A binding site that mixes oily side chains with charged ones poses a double problem: a partner must cover the hydrophobic surface without leaving a buried charge or polar group unpaired. The target here, a POTRA domain-containing protein from Hymenobacter, presented such a mixture across its helices, strands and loops. The binder was a helical miniprotein of 94 residues. All structures and changes in binding described here are a computational model's predictions, not experimental observations.

Target sequence: MPAPWAAAPGTPRIGRISWRGNAVVPTARLNEVLGLRPGDAYDSLAVEKRLSYDPARPDITSLYMDHGYLYFQVAPVAKRQADGTVDLAFTVTEGRMARLRHVFITGNLDASAKAALLKRLPLRTGDDFSRAKLMEANRLLAQQNRFDPKRIGINPQPVWRPTETTDLVDIELVLVPKA

Starting binder sequence: MSEREEIIELLKELKEKAKKAKSFKVENYERVLEIMKEYAKKRGKVDDTFRSFLKQFSRAVEGLLKAKSPEDYAFTQFELFLIIASFIRFLRGS

Predicted complex (target, then binder):
């Protein structure tokens, strides 16, 4: 098989960028947050990074997972073209939105202590699922200096509702006291 | 039990082991990855969405094994749980 004769020296350039499956977030917003444009140098690791959680700036996953879409998936496909450019096609699966149902603590704490901790967390029944708020809850729990910080667990437990348009999710917070 | 349901049950088992707040054993994750690859073979083709799940799952497992701080550990474990939940949802909806 002959090698691609259109391959440019060095890093190839991004050609077209396309999105499929996004209804909740407009394509223009996805392109803005992606931060890659036709003509930019193509780097598969850079693309991968742009599709991953970034606490320092908005990323593609945060556009959905901070706003109820815990099932969100994005699949990139890079296709080298005859002119040596690489087209990027992204397939989005938004999934159902989910809202918090039960937020509860598992651990060796009395009920009063659990209630006091829950009251301080930014997690309320009826709220949209939000990864950002779950990470904030983790930071607040770690700051308590009463628990093994390597064993703080945040366990989302989706409630499948086949006849509904939204799901619910219970959040189990696992806390292990320090020895 | 269908092949989909078998994979769902194995993912639930992995999630429960991870929740027990012990370090994940590498062989548990490798076993789940092998089962997912076997499932993909039986389908004859791996679609882009399934491939993305495999990649995200592998990356999350690697992140969890490399976590150094309590915050890193909690985040990567939580991310793994979300990927598992999303994959189970995908398997049920497909």

In the starting model, binder helix 1 lay against target Asn155 and Glu172, and helix 3 against target Glu48 and Gln73. Helix 4 spanned a largely hydrophobic surface that included target Leu70, Leu134, Met135 and Pro156. Each design added mutations to the parent sequence, meaning the best one so far, and was compared with it.

The first design, A60F + P70A, performed about the same as the starting sequence in silico. Binder position 60, in helix 3, made no steady target contact as either alanine or phenylalanine. In helix 4, Ala70 rested against target Pro149 just as the proline had. Neither mutation appeared to alter much locally, and the parent sequence was kept.

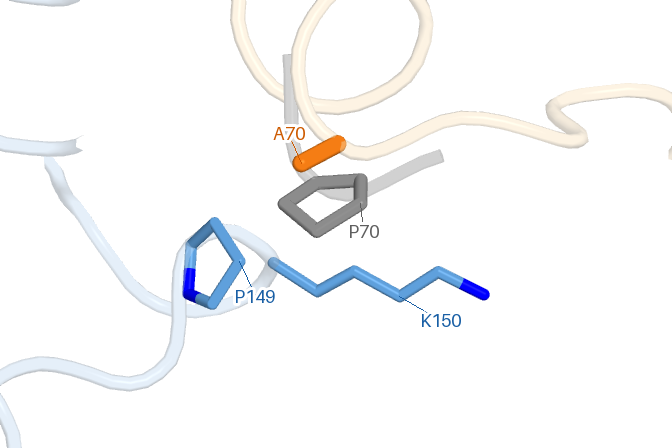
Close-up of P70A near target Pro149 and Lys150, with the old side chain in gray, the new one in orange and target residues in blue. These views use one predicted model apiece and draw its polar contacts as dashes; the text follows the consensus of the predictions, so the two can differ.

T49I + Q56R, both in helix 3, was predicted to bind far more tightly. Binder Thr49 had grazed target Ala75 and Thr93, and isoleucine grazed Gln73 and Thr93. Binder Gln56 had hydrogen-bonded to target Gln73, whereas the longer arginine brushed Met65, Phe72 and Gln73. Such light contacts hardly explain the gain. The binder may have settled differently, since its Glu71 now formed a salt bridge with target Arg139 and its Phe78 reached target Phe129. This design became the parent sequence.

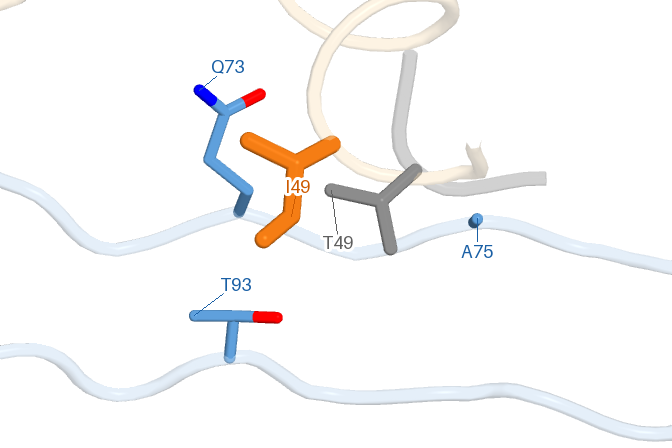
The T49I mutation with target Gln73, Ala75 and Thr93.

E71K + A85P, both in helix 4, was computed to be strongly unfavorable. Lysine at binder position 71 lost the salt bridge to target Arg139, as expected when an acid gives way to a base. Binder Pro85 still touched target Pro158, as alanine had, but proline lacks the amide hydrogen that a helix needs. Either defect could have contributed, and the parent sequence stood.

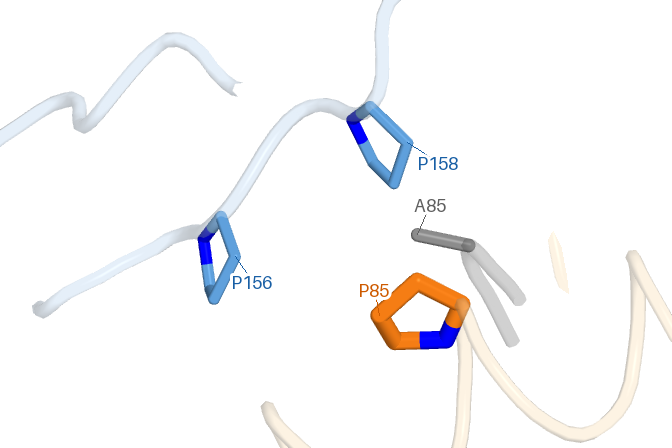
The A85P mutation beside target Pro156 and Pro158.

A21W + E71L underperformed by a wide margin in silico. Binder Ala21, in helix 1, had lightly touched target Lys150, Arg151 and Ile152, while the much larger tryptophan skimmed only Lys150. Binder Leu71 could not pair with target Arg139 and found no steady contact instead. The extra hydrophobic surface apparently went unused, and both mutations were dropped.

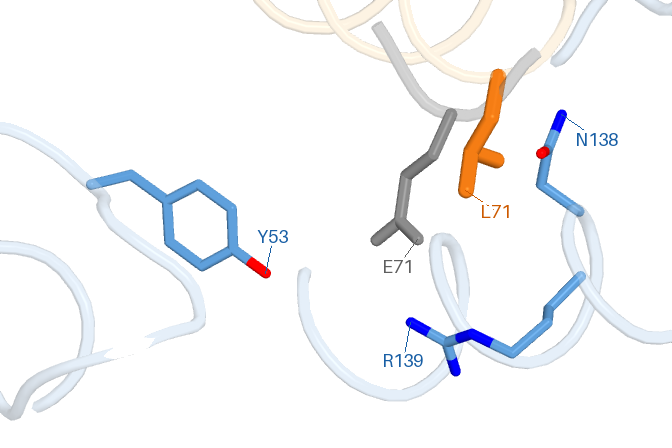
The E71L mutation with target Tyr53, Asn138 and Arg139.

A21T + F75N was predicted to bind more weakly. Binder Thr21 made more contact than alanine had, lying against target Arg151 and Val176 and hydrogen-bonding to Arg151 through its backbone. In helix 4, binder Asn75 still met target Tyr53 and Met135, but offered a small polar amide in place of an aromatic ring. Poorer coverage of that hydrophobic patch may have outweighed any gain, and the design was set aside.

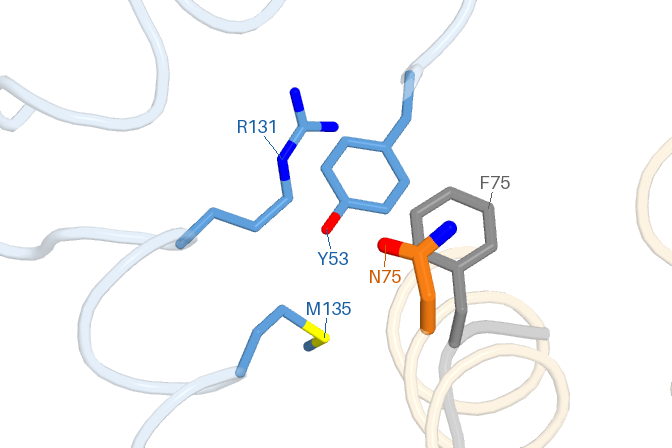
The F75N mutation among target Tyr53, Arg131 and Met135.

K68Y + E71L was far inferior by the score. In the parent sequence, binder Lys68, in a loop, had just reached target Lys150, and binder Glu71 had paired with target Arg139. The mutant could not be placed on the target with confidence, so its contacts offer no explanation. Neither mutation was retained.

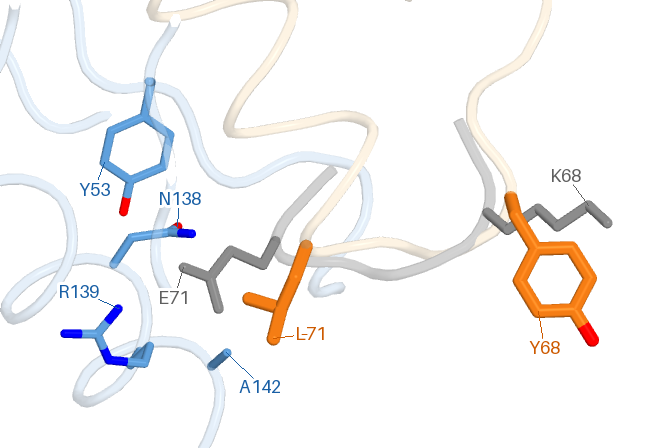
The K68Y + E71L mutations with target Tyr53, Asn138, Arg139 and Ala142.

I49T + L82E was predicted to destabilize the complex. Restoring threonine at binder position 49 left only a faint contact with target Thr93. In helix 4, binder Leu82 had nestled against target Leu70 and Pro156, whereas glutamate merely brushed these and Tyr71. A carboxylate is costly to strip of water, which probably made it a poor fit here, although the reversion may have shared the blame. The parent sequence was unchanged.

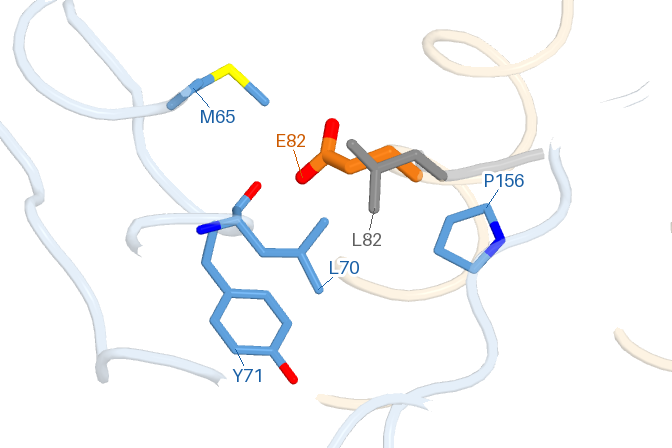
The L82E mutation near target Met65, Leu70, Tyr71 and Pro156.

F75L + R92E, both in helix 4, was predicted to bind much more weakly. Binder Leu75 kept the contacts with target Tyr53 and Met135, but nearby binder Phe78 lost its own with Met135. Binder Arg92 had grazed target Trp160, and glutamate made no steady contact. Leucine may have filled the patch less well than a flat ring, and an acid would forgo any cation–π attraction to tryptophan. The pair was discarded.

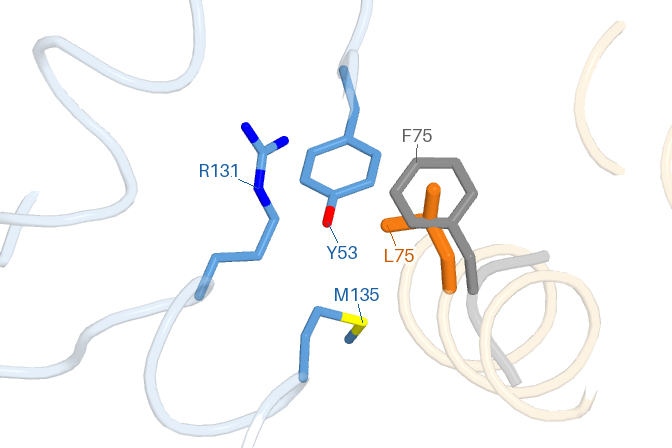
The F75L mutation among target Tyr53, Arg131 and Met135.

K22R + E71D underperformed the parent sequence in silico and was not adopted. Binder Lys22, in a loop, had sat close to the like charge of target Arg151, and arginine made a backbone hydrogen bond to that residue. Binder Asp71 preserved the salt bridge to target Arg139 and also touched Met135, while binder Phe78 lost contact with Met135. The shorter acid may have shifted the packing, but the contacts do not clearly account for the decline.

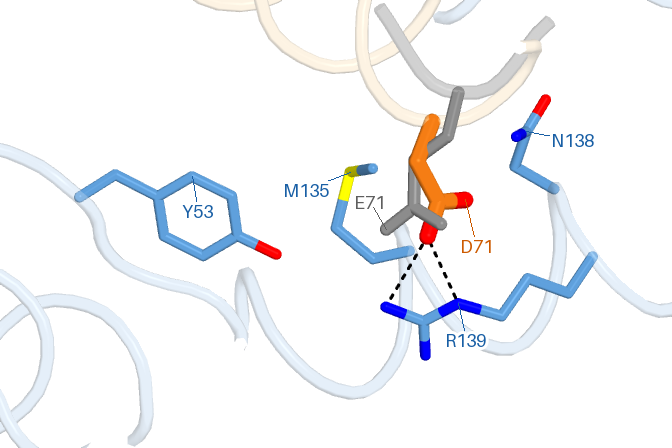
The E71D mutation with target Tyr53, Met135, Asn138 and Arg139.

E71R + Y73I, both in helix 4, was computed to be highly unfavorable. Binder Arg71 gave up the salt bridge to target Arg139 and lay against target Pro55 instead, plausibly avoiding the like charge. Binder Ile73 still met target Lys150, though without tyrosine's ring. Every design that had replaced the acid at position 71 with a neutral or basic residue had fared much worse, always alongside another mutation. The parent sequence remained.

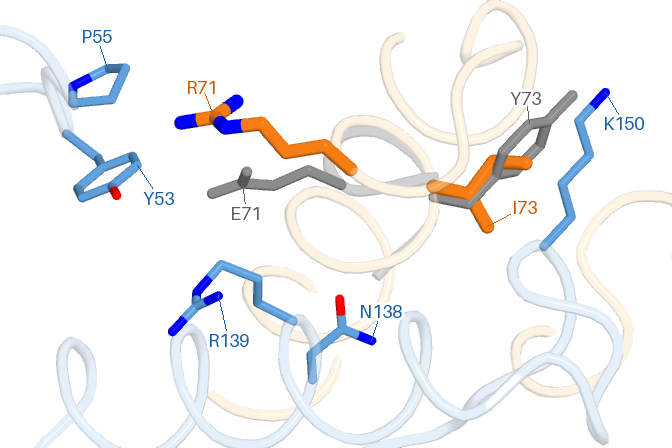
The E71R + Y73I mutations with target Tyr53, Pro55, Asn138, Arg139 and Lys150.

A18Q + K55M was inferior by the score. In helix 1, binder Ala18 had skimmed target Asn155, and glutamine made no steady contact. In helix 3, methionine at binder position 55 lay against target Glu48, where lysine had formed a salt bridge. It kept the reach but not the charge, a likely cost beside a carboxylate. Neither mutation was carried forward.

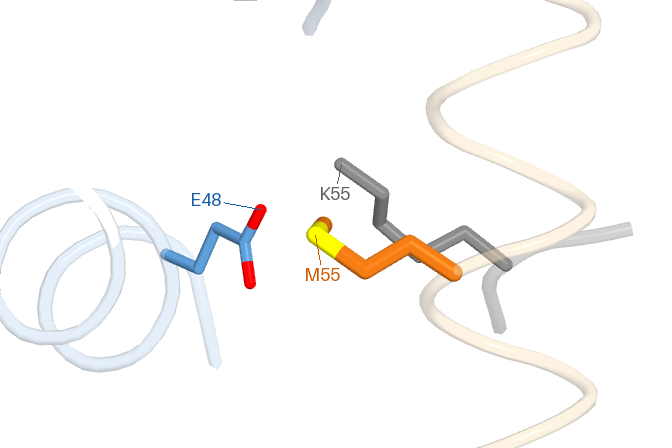
The K55M mutation beside target Glu48.

D48E + K68D was predicted to destabilize the complex severely and was rejected. Binder Asp48, in helix 3, had only grazed target Thr91, and the longer glutamate leaned on target Val77. Binder Asp68 lost lysine's slight contact with target Lys150 and formed no salt bridge, despite its complementary charge. These small changes leave the size of the loss unexplained.

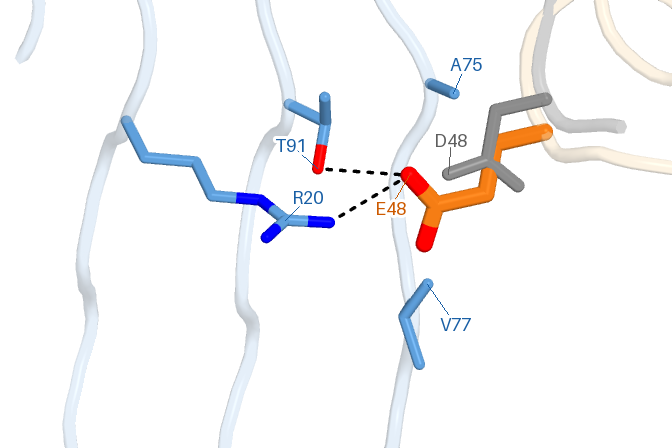
The D48E mutation with target Arg20, Ala75, Val77 and Thr91.

K19Y + F53Y greatly underperformed in silico. In helix 1, binder Lys19 had made a salt bridge with target Glu172 and a backbone hydrogen bond to target Asn155. Tyrosine lost both, although it covered target Gly153, Asn155, Glu172 and Val174. In helix 3, binder Tyr53 stayed against target Gln73 without the backbone hydrogen bond that phenylalanine had made, and the distant salt bridge to target Arg139 also vanished. Broader coverage seemingly could not replace polar pairing, and the parent sequence was kept.

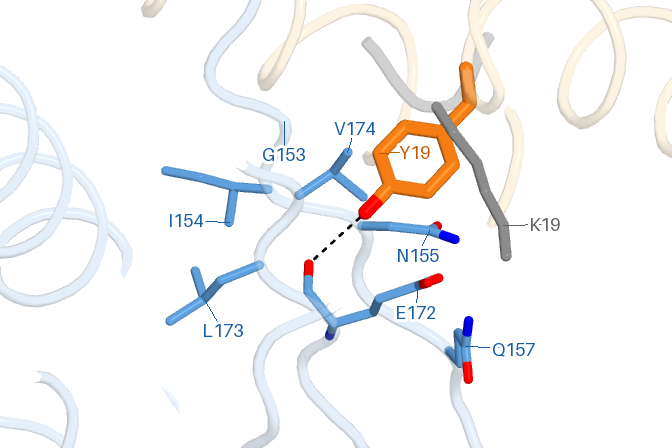
The K19Y mutation with target Gly153, Ile154, Asn155, Gln157, Glu172, Leu173 and Val174.

K19N + K55R was predicted to bind more tightly. Binder Asn19 remained against target Asn155 and exchanged the salt bridge with target Glu172 for a hydrogen bond, suggesting that a neutral donor could serve there. Binder Arg55 kept the salt bridge to target Glu48 and added contact with target Pro76. Both positions thus still had an acidic partner, and either mutation could have supplied the gain. This design became the parent sequence.

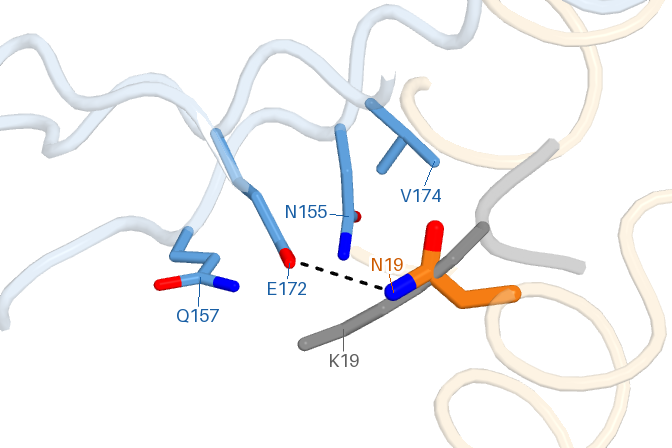
The K19N mutation with target Asn155, Gln157, Glu172 and Val174.

F24L + F53H was computed to be strongly unfavorable. Binder Phe24, in a loop, had rested on target Arg151, an arrangement that may allow a cation–π interaction, and leucine made no steady contact. Binder His53 stayed against target Gln73 and even gained a side-chain polar partner in it. Meanwhile, binder Lys15 and Asn19 each lost a contact with target Asn155, hinting that helix 1 had loosened. The design was dropped.

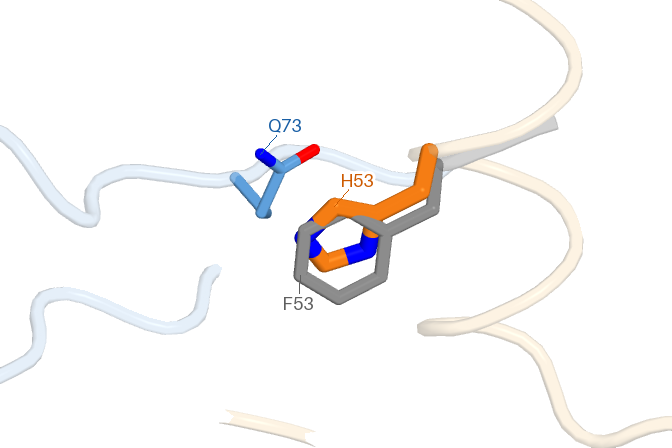
The F53H mutation beside target Gln73.

N19M + R55L was predicted to bind more weakly. Binder Met19 touched target Asn155, Glu172 and Val174 but lacked asparagine's hydrogen bond to Glu172. Binder Leu55 lost the salt bridge with target Glu48 and scarcely reached target Pro76. Two target carboxylates had each lost a polar partner, a probable cause of the decline, and the parent sequence was retained.

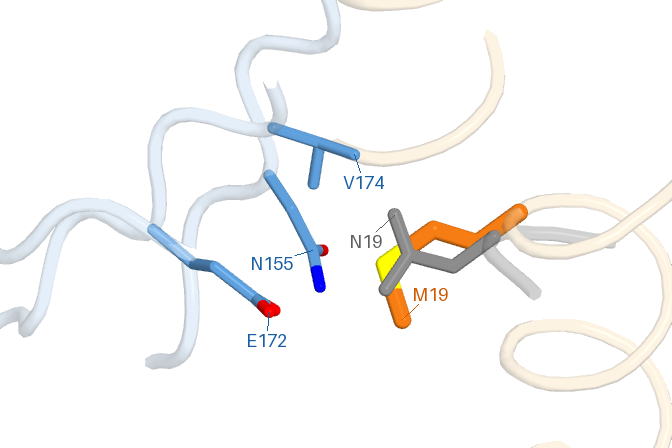
The N19M mutation with target Asn155, Glu172 and Val174.

The best design overall carried K19N + T49I + K55R + Q56R. It far outperformed the starting sequence in silico, and its interface was predicted with confidence.

Final binder sequence: MSEREEIIELLKELKEKANKAKSFKVENYERVLEIMKEYAKKRGKVDDIFRSFLRRFSRAVEGLLKAKSPEDYAFTQFELFLIIASFIRFLRGS

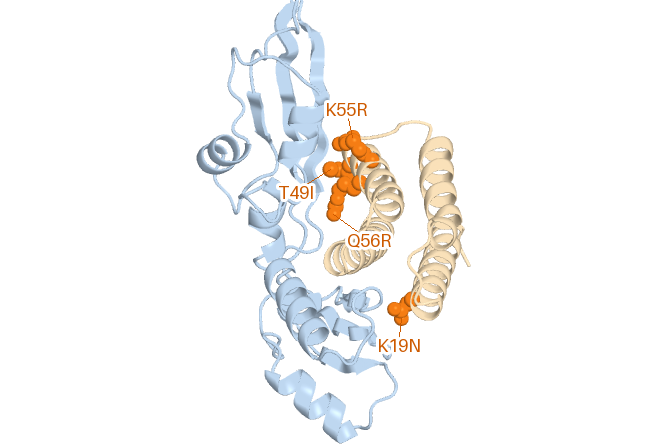
The whole final complex, with the target in pale blue, the binder in pale orange and side chains that differ from the start as orange spheres.

Because mutations came in pairs, the preferences of single positions remain inferences. The predictions favored a hydrophobic face on binder helix 4, with Phe75 on target Tyr53 and Met135, Phe78 among target Phe129, Leu134 and Ile154, and Leu82 on target Leu70 and Pro156. Around it, they favored matched polar groups: binder Glu71 opposite target Arg139, bases at binder positions 55 and 59 opposite target Glu48, and a compact donor such as binder Asn19 opposite target Glu172. Binder Ile49, Phe53 and Arg56 gathered around target Gln73, with the arginine hydrogen-bonding to it in the final model, while binder Phe24 covered target Arg151.

The predictions argued against removing the acid at binder position 71, placing hydrophobic residues at 19 or 55, and replacing the phenylalanines at 24, 53 or 75. They also disfavored designs with a charge at 82 or a helical proline at 85. On this target, they favored keeping the hydrophobic patch covered while giving the charges around it suitable partners.